# Tuning a minibinder against a Dietzia lipoprotein

The target was an LppP/LprE family lipoprotein from Dietzia, possibly a single domain of it. Its binding site consisted mostly of loops rich in glycine, serine, threonine and asparagine, alongside hydrophobic residues from strands and a helix.

Target sequence: MTESAEAGSESSAASTSTSEPAPEPTPTECSPSSVPVATDAAGIAPPLPGASWSVWQTDNLCGPLGYAELATTGGTGSSPTQLLLYNEGEFLGTGIRCNALGQVTGSTEDSVSVQYRWPVGNDSNANMSGRADVMFRWNGSSVDMIGSLPLEKFGAGC

The starting minibinder, 85 residues long, met this site with its strands and loops.

Starting sequence: MKILLKEKLNNVIKRIVDKDEDELYAILEANLYFDKYSIDFYDGDEVIDSIIITKEEFEEIKDYILKNFKIDKDKYFIDHFYFKI

Modelled complex:
Amino acid sequence: MTESAEAGSESSAASTSTSEPAPEPTPTECSPSSVPVATDAAGIAPPLPGASWSVWQTDNLCGPLGYAELATTGGTGSSPTQLLLYNEGEFLGTGIRCNALGQVTGSTEDSVSVQYRWPVGNDSNANMSGRADVMFRWNGSSVDMIGSLPLEKFGAGC
Amino acid sequence: MKILLKEKLNNVIKRIVDKDEDELYAILEANLYFDKYSIDFYDGDEVIDSIIITKEEFEEIKDYILKNFKIDKDKYFIDHFYFKI
Repeated sequence: MTESAEAGSESSAASTSTSEPAPEPTPTECSPSSVPVATDAAGIAPPLPGASWSVWQTDNLCGPLGYAELATTGGTGSSPTQLLLYNEGEFLGTGIRCNALGQVTGSTEDSVSVQYRWPVGNDSNANMSGRADVMFRWNGSSVDMIGSLPLEKFGAGC
Repeated sequence: MKILLKEKLNNVIKRIVDKDEDELYAILEANLYFDKYSIDFYDGDEVIDSIIITKEEFEEIKDYILKNFKIDKDKYFIDHFYFKI
């Protein structure tokens, strides 16, 4: 196994390696750097026509519940956000279907807490006063959302 | 309509510029997700005043602002832009 490898090309290094090994489908272990967050972000609905996501923060990607927090590239504090969720490196989808104005407020090994905001009455875009807190939690086979969101207050398509 | 909004904009600017600090700017923003339109005025990171506007007012005031204010071209997007007060 390993020996053969070293026999072949010492560092040869140079290089080297050969191999581009076929991507190891394998390893049963997850490494955060191997989780393709940017690819997953590019695969979900964009925040706005002609706009793209930036990955703002990630945590716990290889644990029971990991996340990537997405923000609109070039956006303001009121531009859409999204949350990508992961179990042991496997992409599960987004926290909610809608792009929304959410911010991670805390997390544990198996949960991610998020505050969502929306405008009430005469709020401006800079002063949204609606808020609800929810927690996404891994239950052993899927993600539960604990708490509720007033989705009728969110934009169209929610 | 447009006369009233221009007066509102200029009155807010006059009130906030009476200081001599120069960290003042504003954002004209269409939030297409919530269907909200506003001009929000900042001193550094702090929102210090706001004007809530309609979609129609947004289109009208956008042209006025583009012609009469210095725009931060690096922060110009289809749905919002920054301008110097």

All structures and outcomes here were computed, and none was checked by experiment. Each round mutated the working design, the best one so far, and was compared with it.

## Round 1: F34->L

F34->L reduced predicted binding. From a binder loop, F34 had nestled among the target's L101, W118, P119, M128 and F154. Leucine lost L101 and W118, suggesting that it was too small to span this hydrophobic patch.

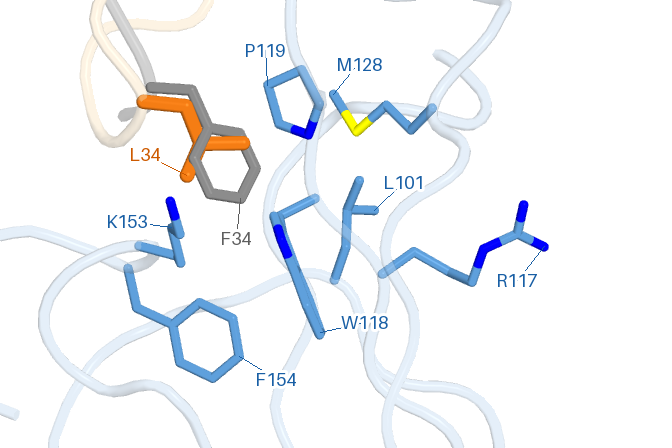
F34->L near target L101, W118 and P119, with the old side chain gray, the new one orange and target residues blue. These views use one predicted model apiece and draw its polar contacts as dashes; the discussion ignores those that don't recur across predictions.

## Round 2: H80->E

With H80->E, predicted binding was reduced. H80, on the binder's fourth strand, had hydrogen-bonded to the backbone of target G74 and rested against G75 and T76. Glutamate only grazed T76, probably because it had no ring to lay against the loop and could not donate a hydrogen bond to a backbone carbonyl.

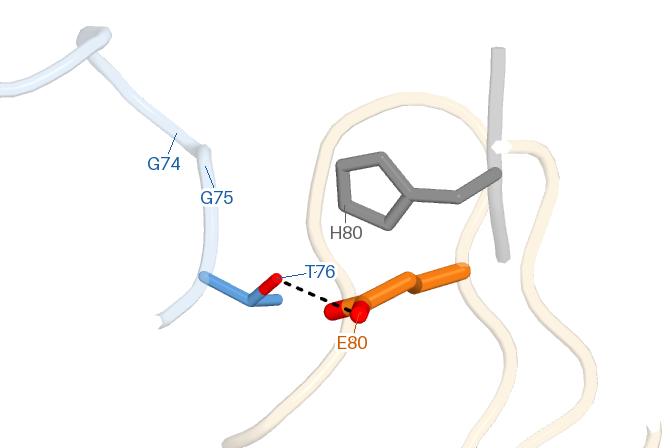
H80->E beside target G74, G75 and T76.

## Round 3: F34->Q

F34->Q also reduced predicted binding. Glutamine reached target W118, P119 and F154 but missed L101 and M128, and binder N31 and Y33 lost hydrogen bonds to the target backbone. A polar amide seemed a poor substitute for a ring on this greasy surface.

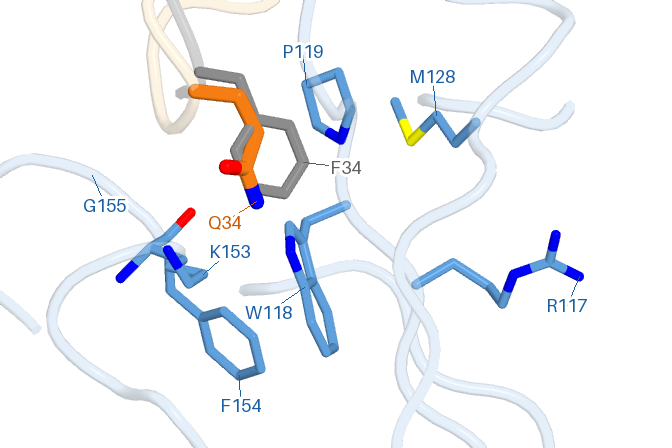
F34->Q among target W118, P119, M128 and F154.

## Round 4: E29->K

E29->K improved predicted binding and joined the working design. On the binder's first strand, E29 had hydrogen-bonded to target T76 and S78, and through its own backbone to N125. Lysine kept these bonds and added S79, while binder N31 gained a bond to N125. A long, flexible hydrogen-bond donor apparently suited this hydroxyl-rich loop.

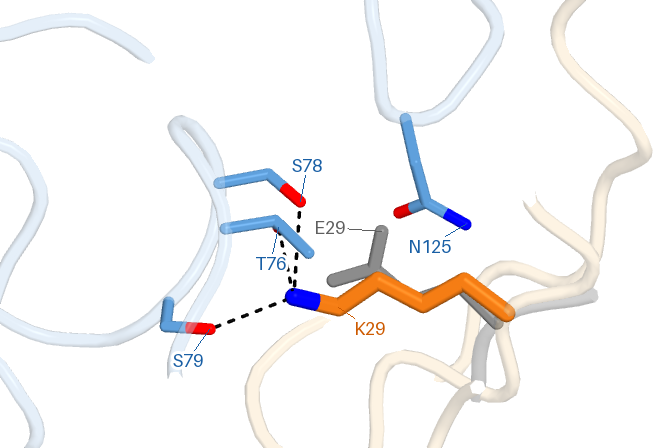
E29->K with target T76, S78, S79 and N125.

## Round 5: H80->Y

Predicted binding was sharply reduced by H80->Y. Tyrosine preserved the hydrogen bond to target G74 and the contacts with G75 and T76, but binder K29 lost its backbone bond to N125. The larger ring may have shifted the binder, although the contacts hardly explained so large a loss.

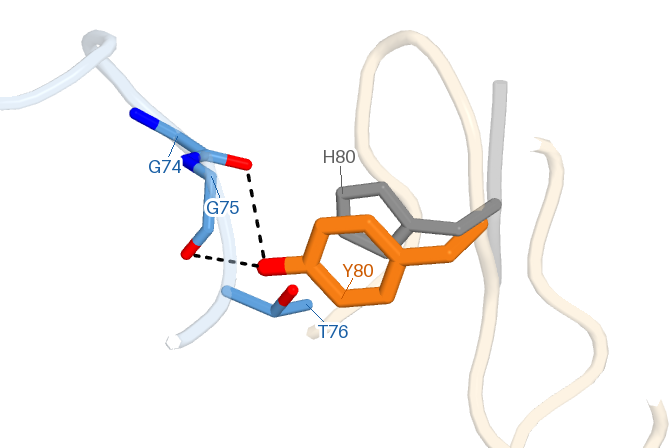
H80->Y against target G74, G75 and T76.

## Round 6: D40->L

D40->L greatly reduced predicted binding, and the binder could no longer be placed reliably. D40, on its second strand, had hydrogen-bonded to target S124 and touched A126. Leucine is of similar size but cannot accept that bond, which suggested that the polar contact mattered.

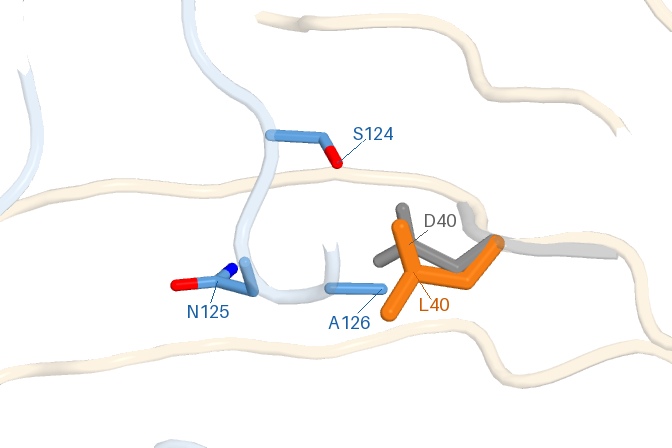
D40->L overlaid on the earlier design's pose, near target S124, N125 and A126.

## Round 7: F34->L/Y42->S

F34->L/Y42->S left predicted binding much reduced and the binding mode uncertain. Binder F34 had covered the hydrophobic patch, whereas Y42, on the second strand, had only brushed target A126. Removing that ring might have disturbed the binder's own fold, but this round could not separate the mutations.

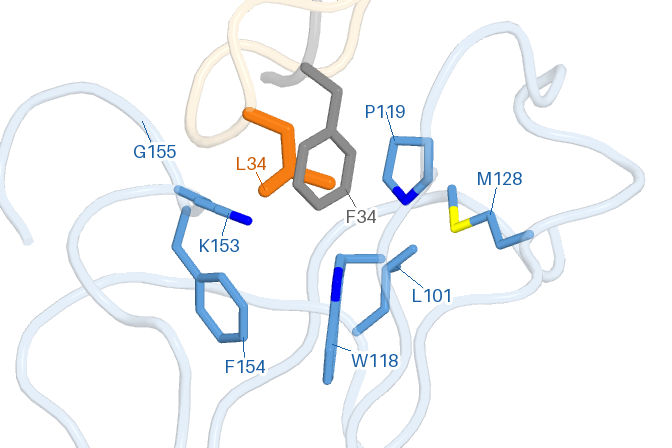
F34->L near target L101, W118, P119 and M128.

## Round 8: F77->M

After F77->M, predicted binding was essentially unchanged, and the working design kept phenylalanine. This binder loop residue traded contact with target T72 for G74, so either hydrophobic side chain seemed acceptable here.

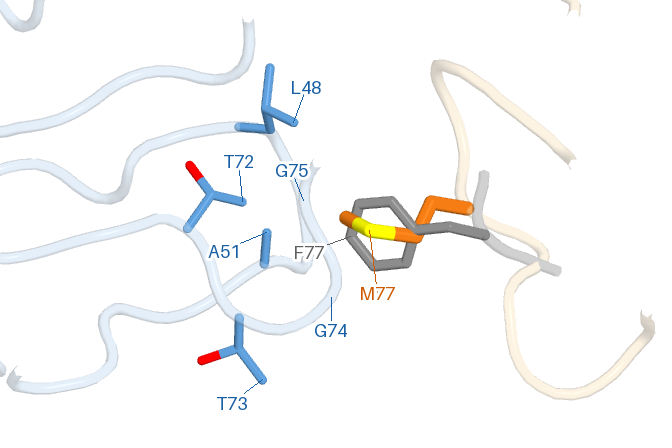
F77->M near target T72 and G74.

## Round 9: K36->H

K36->H reduced predicted binding. From the binder's second strand, K36 had lain along target P119 and hydrogen-bonded to the backbones of G121 and D123. Histidine retained P119 and D123 but lost G121, plausibly for lack of reach. Binder K29 also lost its bond to S78.

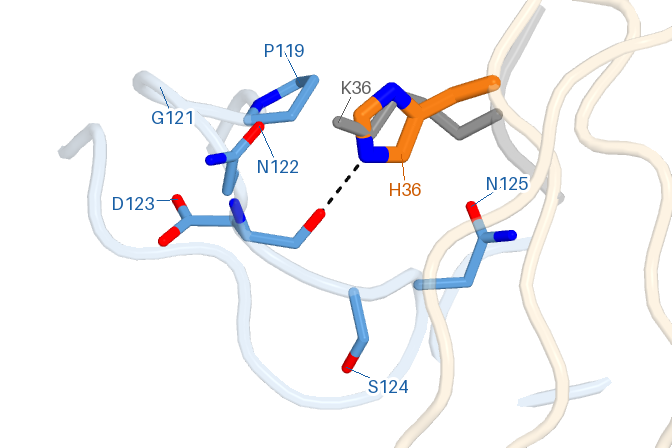
K36->H beside target P119, G121 and D123.

## Round 10: K29->D/I51->V

Predicted binding was strongly reduced with K29->D/I51->V. Aspartate still bonded to target T76 and S78 but not S79, and binder N31 lost touch with N125. Position 51, on the third strand, had no persistent target contact in either form. The short, acidic D29 was the likelier cause, though it was never tested alone.

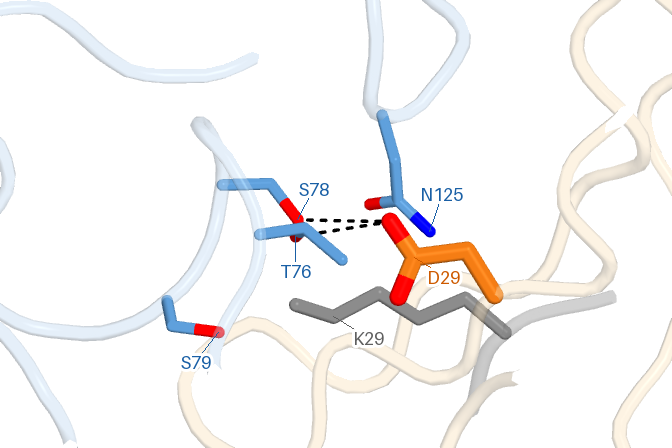
K29->D with target T76, S78, S79 and N125.

## Round 11: K36->T/I52->H

K36->T/I52->H markedly reduced predicted binding. Threonine gained a hydrogen bond to target N125 but gave up those to G121 and D123, again consistent with a need for length. On the third strand, H52 kept isoleucine's contacts with N122 and S124 and added D123. Binder K29 lost its bonds to S78, S79 and N125, and either mutation could have contributed.

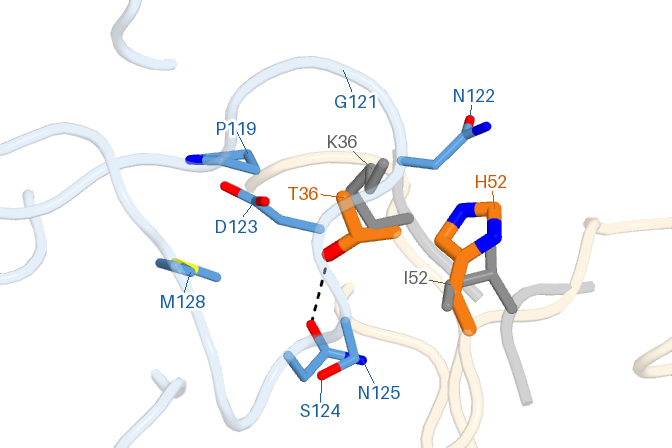
K36->T/I52->H along the target stretch from P119 to N125.

## Round 12: K29->Y/N31->Q

For K29->Y/N31->Q, predicted binding was again greatly reduced. Tyrosine bonded to target S78 and S79 but lost T76. Its strand neighbour Q31 kept the bond to the S78 backbone but lost the one to N125. Bulkier side chains may have fitted this polar network poorly, though their separate effects were unknown.

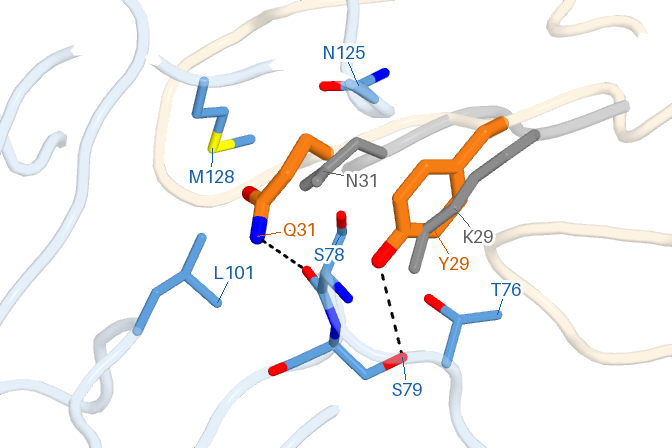
K29->Y/N31->Q near target T76, S78, S79 and N125.

## Round 13: F34->L

F34->L, now alone in the K29 background, reduced predicted binding. Leucine held target P119 and M128 but lost L101, W118 and F154, supporting the need for a broad ring. The loss was milder than in round 7, implying that Y42->S had added to the damage there.

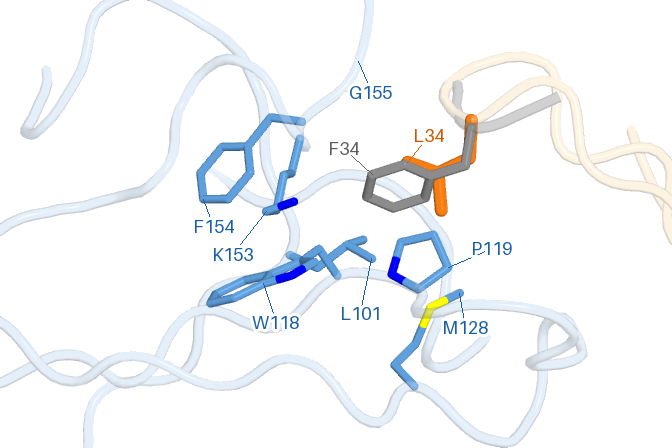
F34->L among target L101, W118, P119, M128 and F154.

## Round 14: I27->W

I27->W reduced predicted binding substantially. I27, on the binder's first strand, had lightly touched target T76. Tryptophan made no lasting target contact, and nearby K29 lost its bonds to T76, S78 and S79. The bulky indole probably disrupted the fit against that loop.

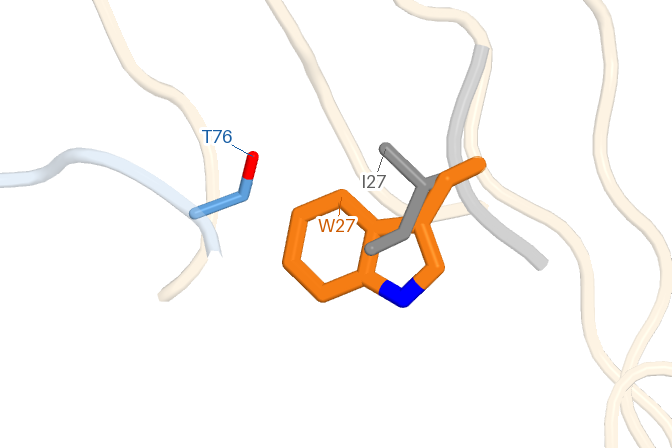
I27->W near target T76.

## Round 15: Y33->M/V47->N

Predicted binding was improved by Y33->M/V47->N, and both mutations were carried forward. Binder loop residue Y33 had contacted target P80, N99, A100 and G155, bonding to the backbones of N99 and G155. Methionine kept only P80 and A100. On the third strand, N47 touched A126 just as valine had, while binder D79 gained contact with L48. These contacts did not clearly explain the gain, and neither mutation could be credited alone.

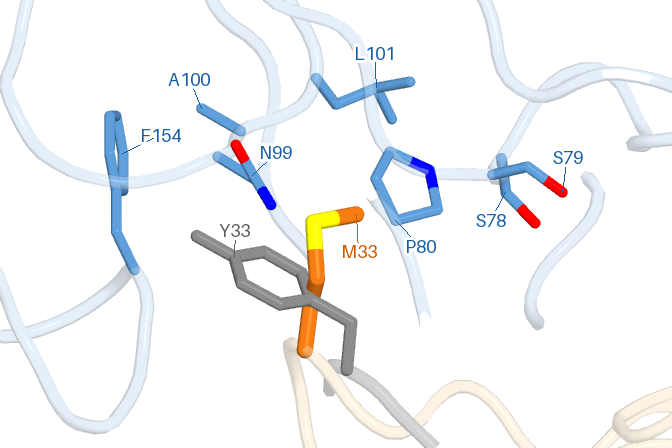
Y33->M near target P80, N99 and A100.

## Round 16: Y37->A/D79->N

Y37->A/D79->N severely reduced predicted binding and left no dependable model of the complex. Binder Y37, on the second strand, had barely reached target N125, and D79, in a loop, had leaned on L48. Losing a ring or a charge might have unsettled the binder itself, but these modest contacts could not tell which.

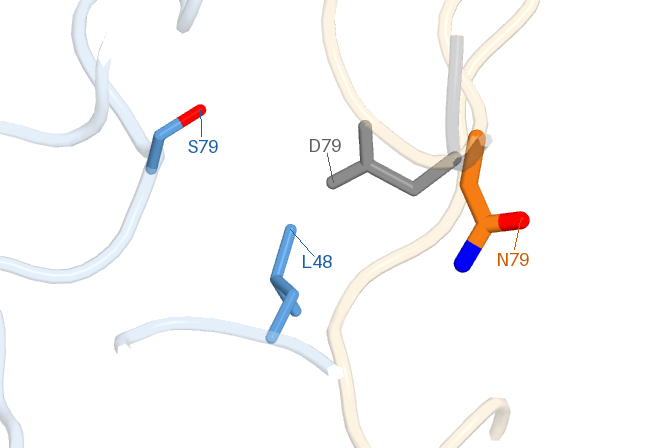
D79->N overlaid on the earlier design's pose, near target L48 and S79.

## The final design

The best design came from round 15 and carried E29->K/Y33->M/V47->N. Its predicted binding was greatly improved over the start, with a confidently modelled interface.

Final sequence: MKILLKEKLNNVIKRIVDKDEDELYAILKANLMFDKYSIDFYDGDENIDSIIITKEEFEEIKDYILKNFKIDKDKYFIDHFYFKI

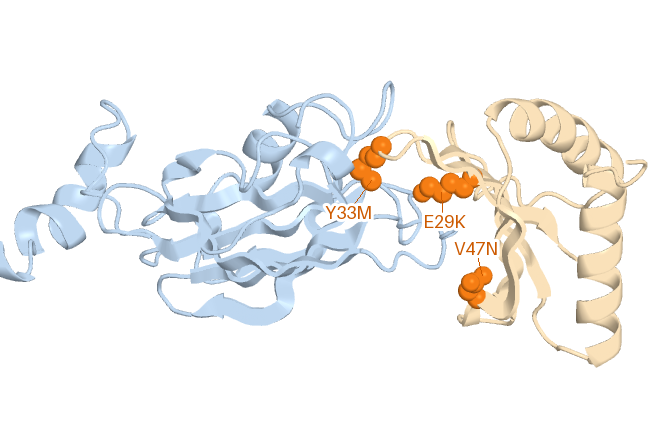
The final complex, with the target pale blue, the binder pale orange and side chains that differ from the start as orange spheres.

## What this target wants from a binder

The predictions favored phenylalanine at binder position 34 for the hydrophobic patch around target L101, W118, P119 and M128, surrounded by polar contacts to the loops. These came from lysine at 29 for T76, S78 and S79, lysine at 36 for the G121 and D123 backbones, aspartate at 40 for S124, and histidine at 80 for G74. Binder N31, S38 and S50 added hydrogen bonds, though none was varied alone. Methionine at 33 and asparagine at 47 were favored as a pair, and position 77 tolerated phenylalanine or methionine.

The models argued against smaller or polar residues at 34, shorter ones at 36, leucine at 40, glutamate or tyrosine at 80, and tryptophan at 27. Paired mutations also counselled caution with aspartate or tyrosine at 29, and with removing the binder's Y37 or Y42, however little those rings touched the target.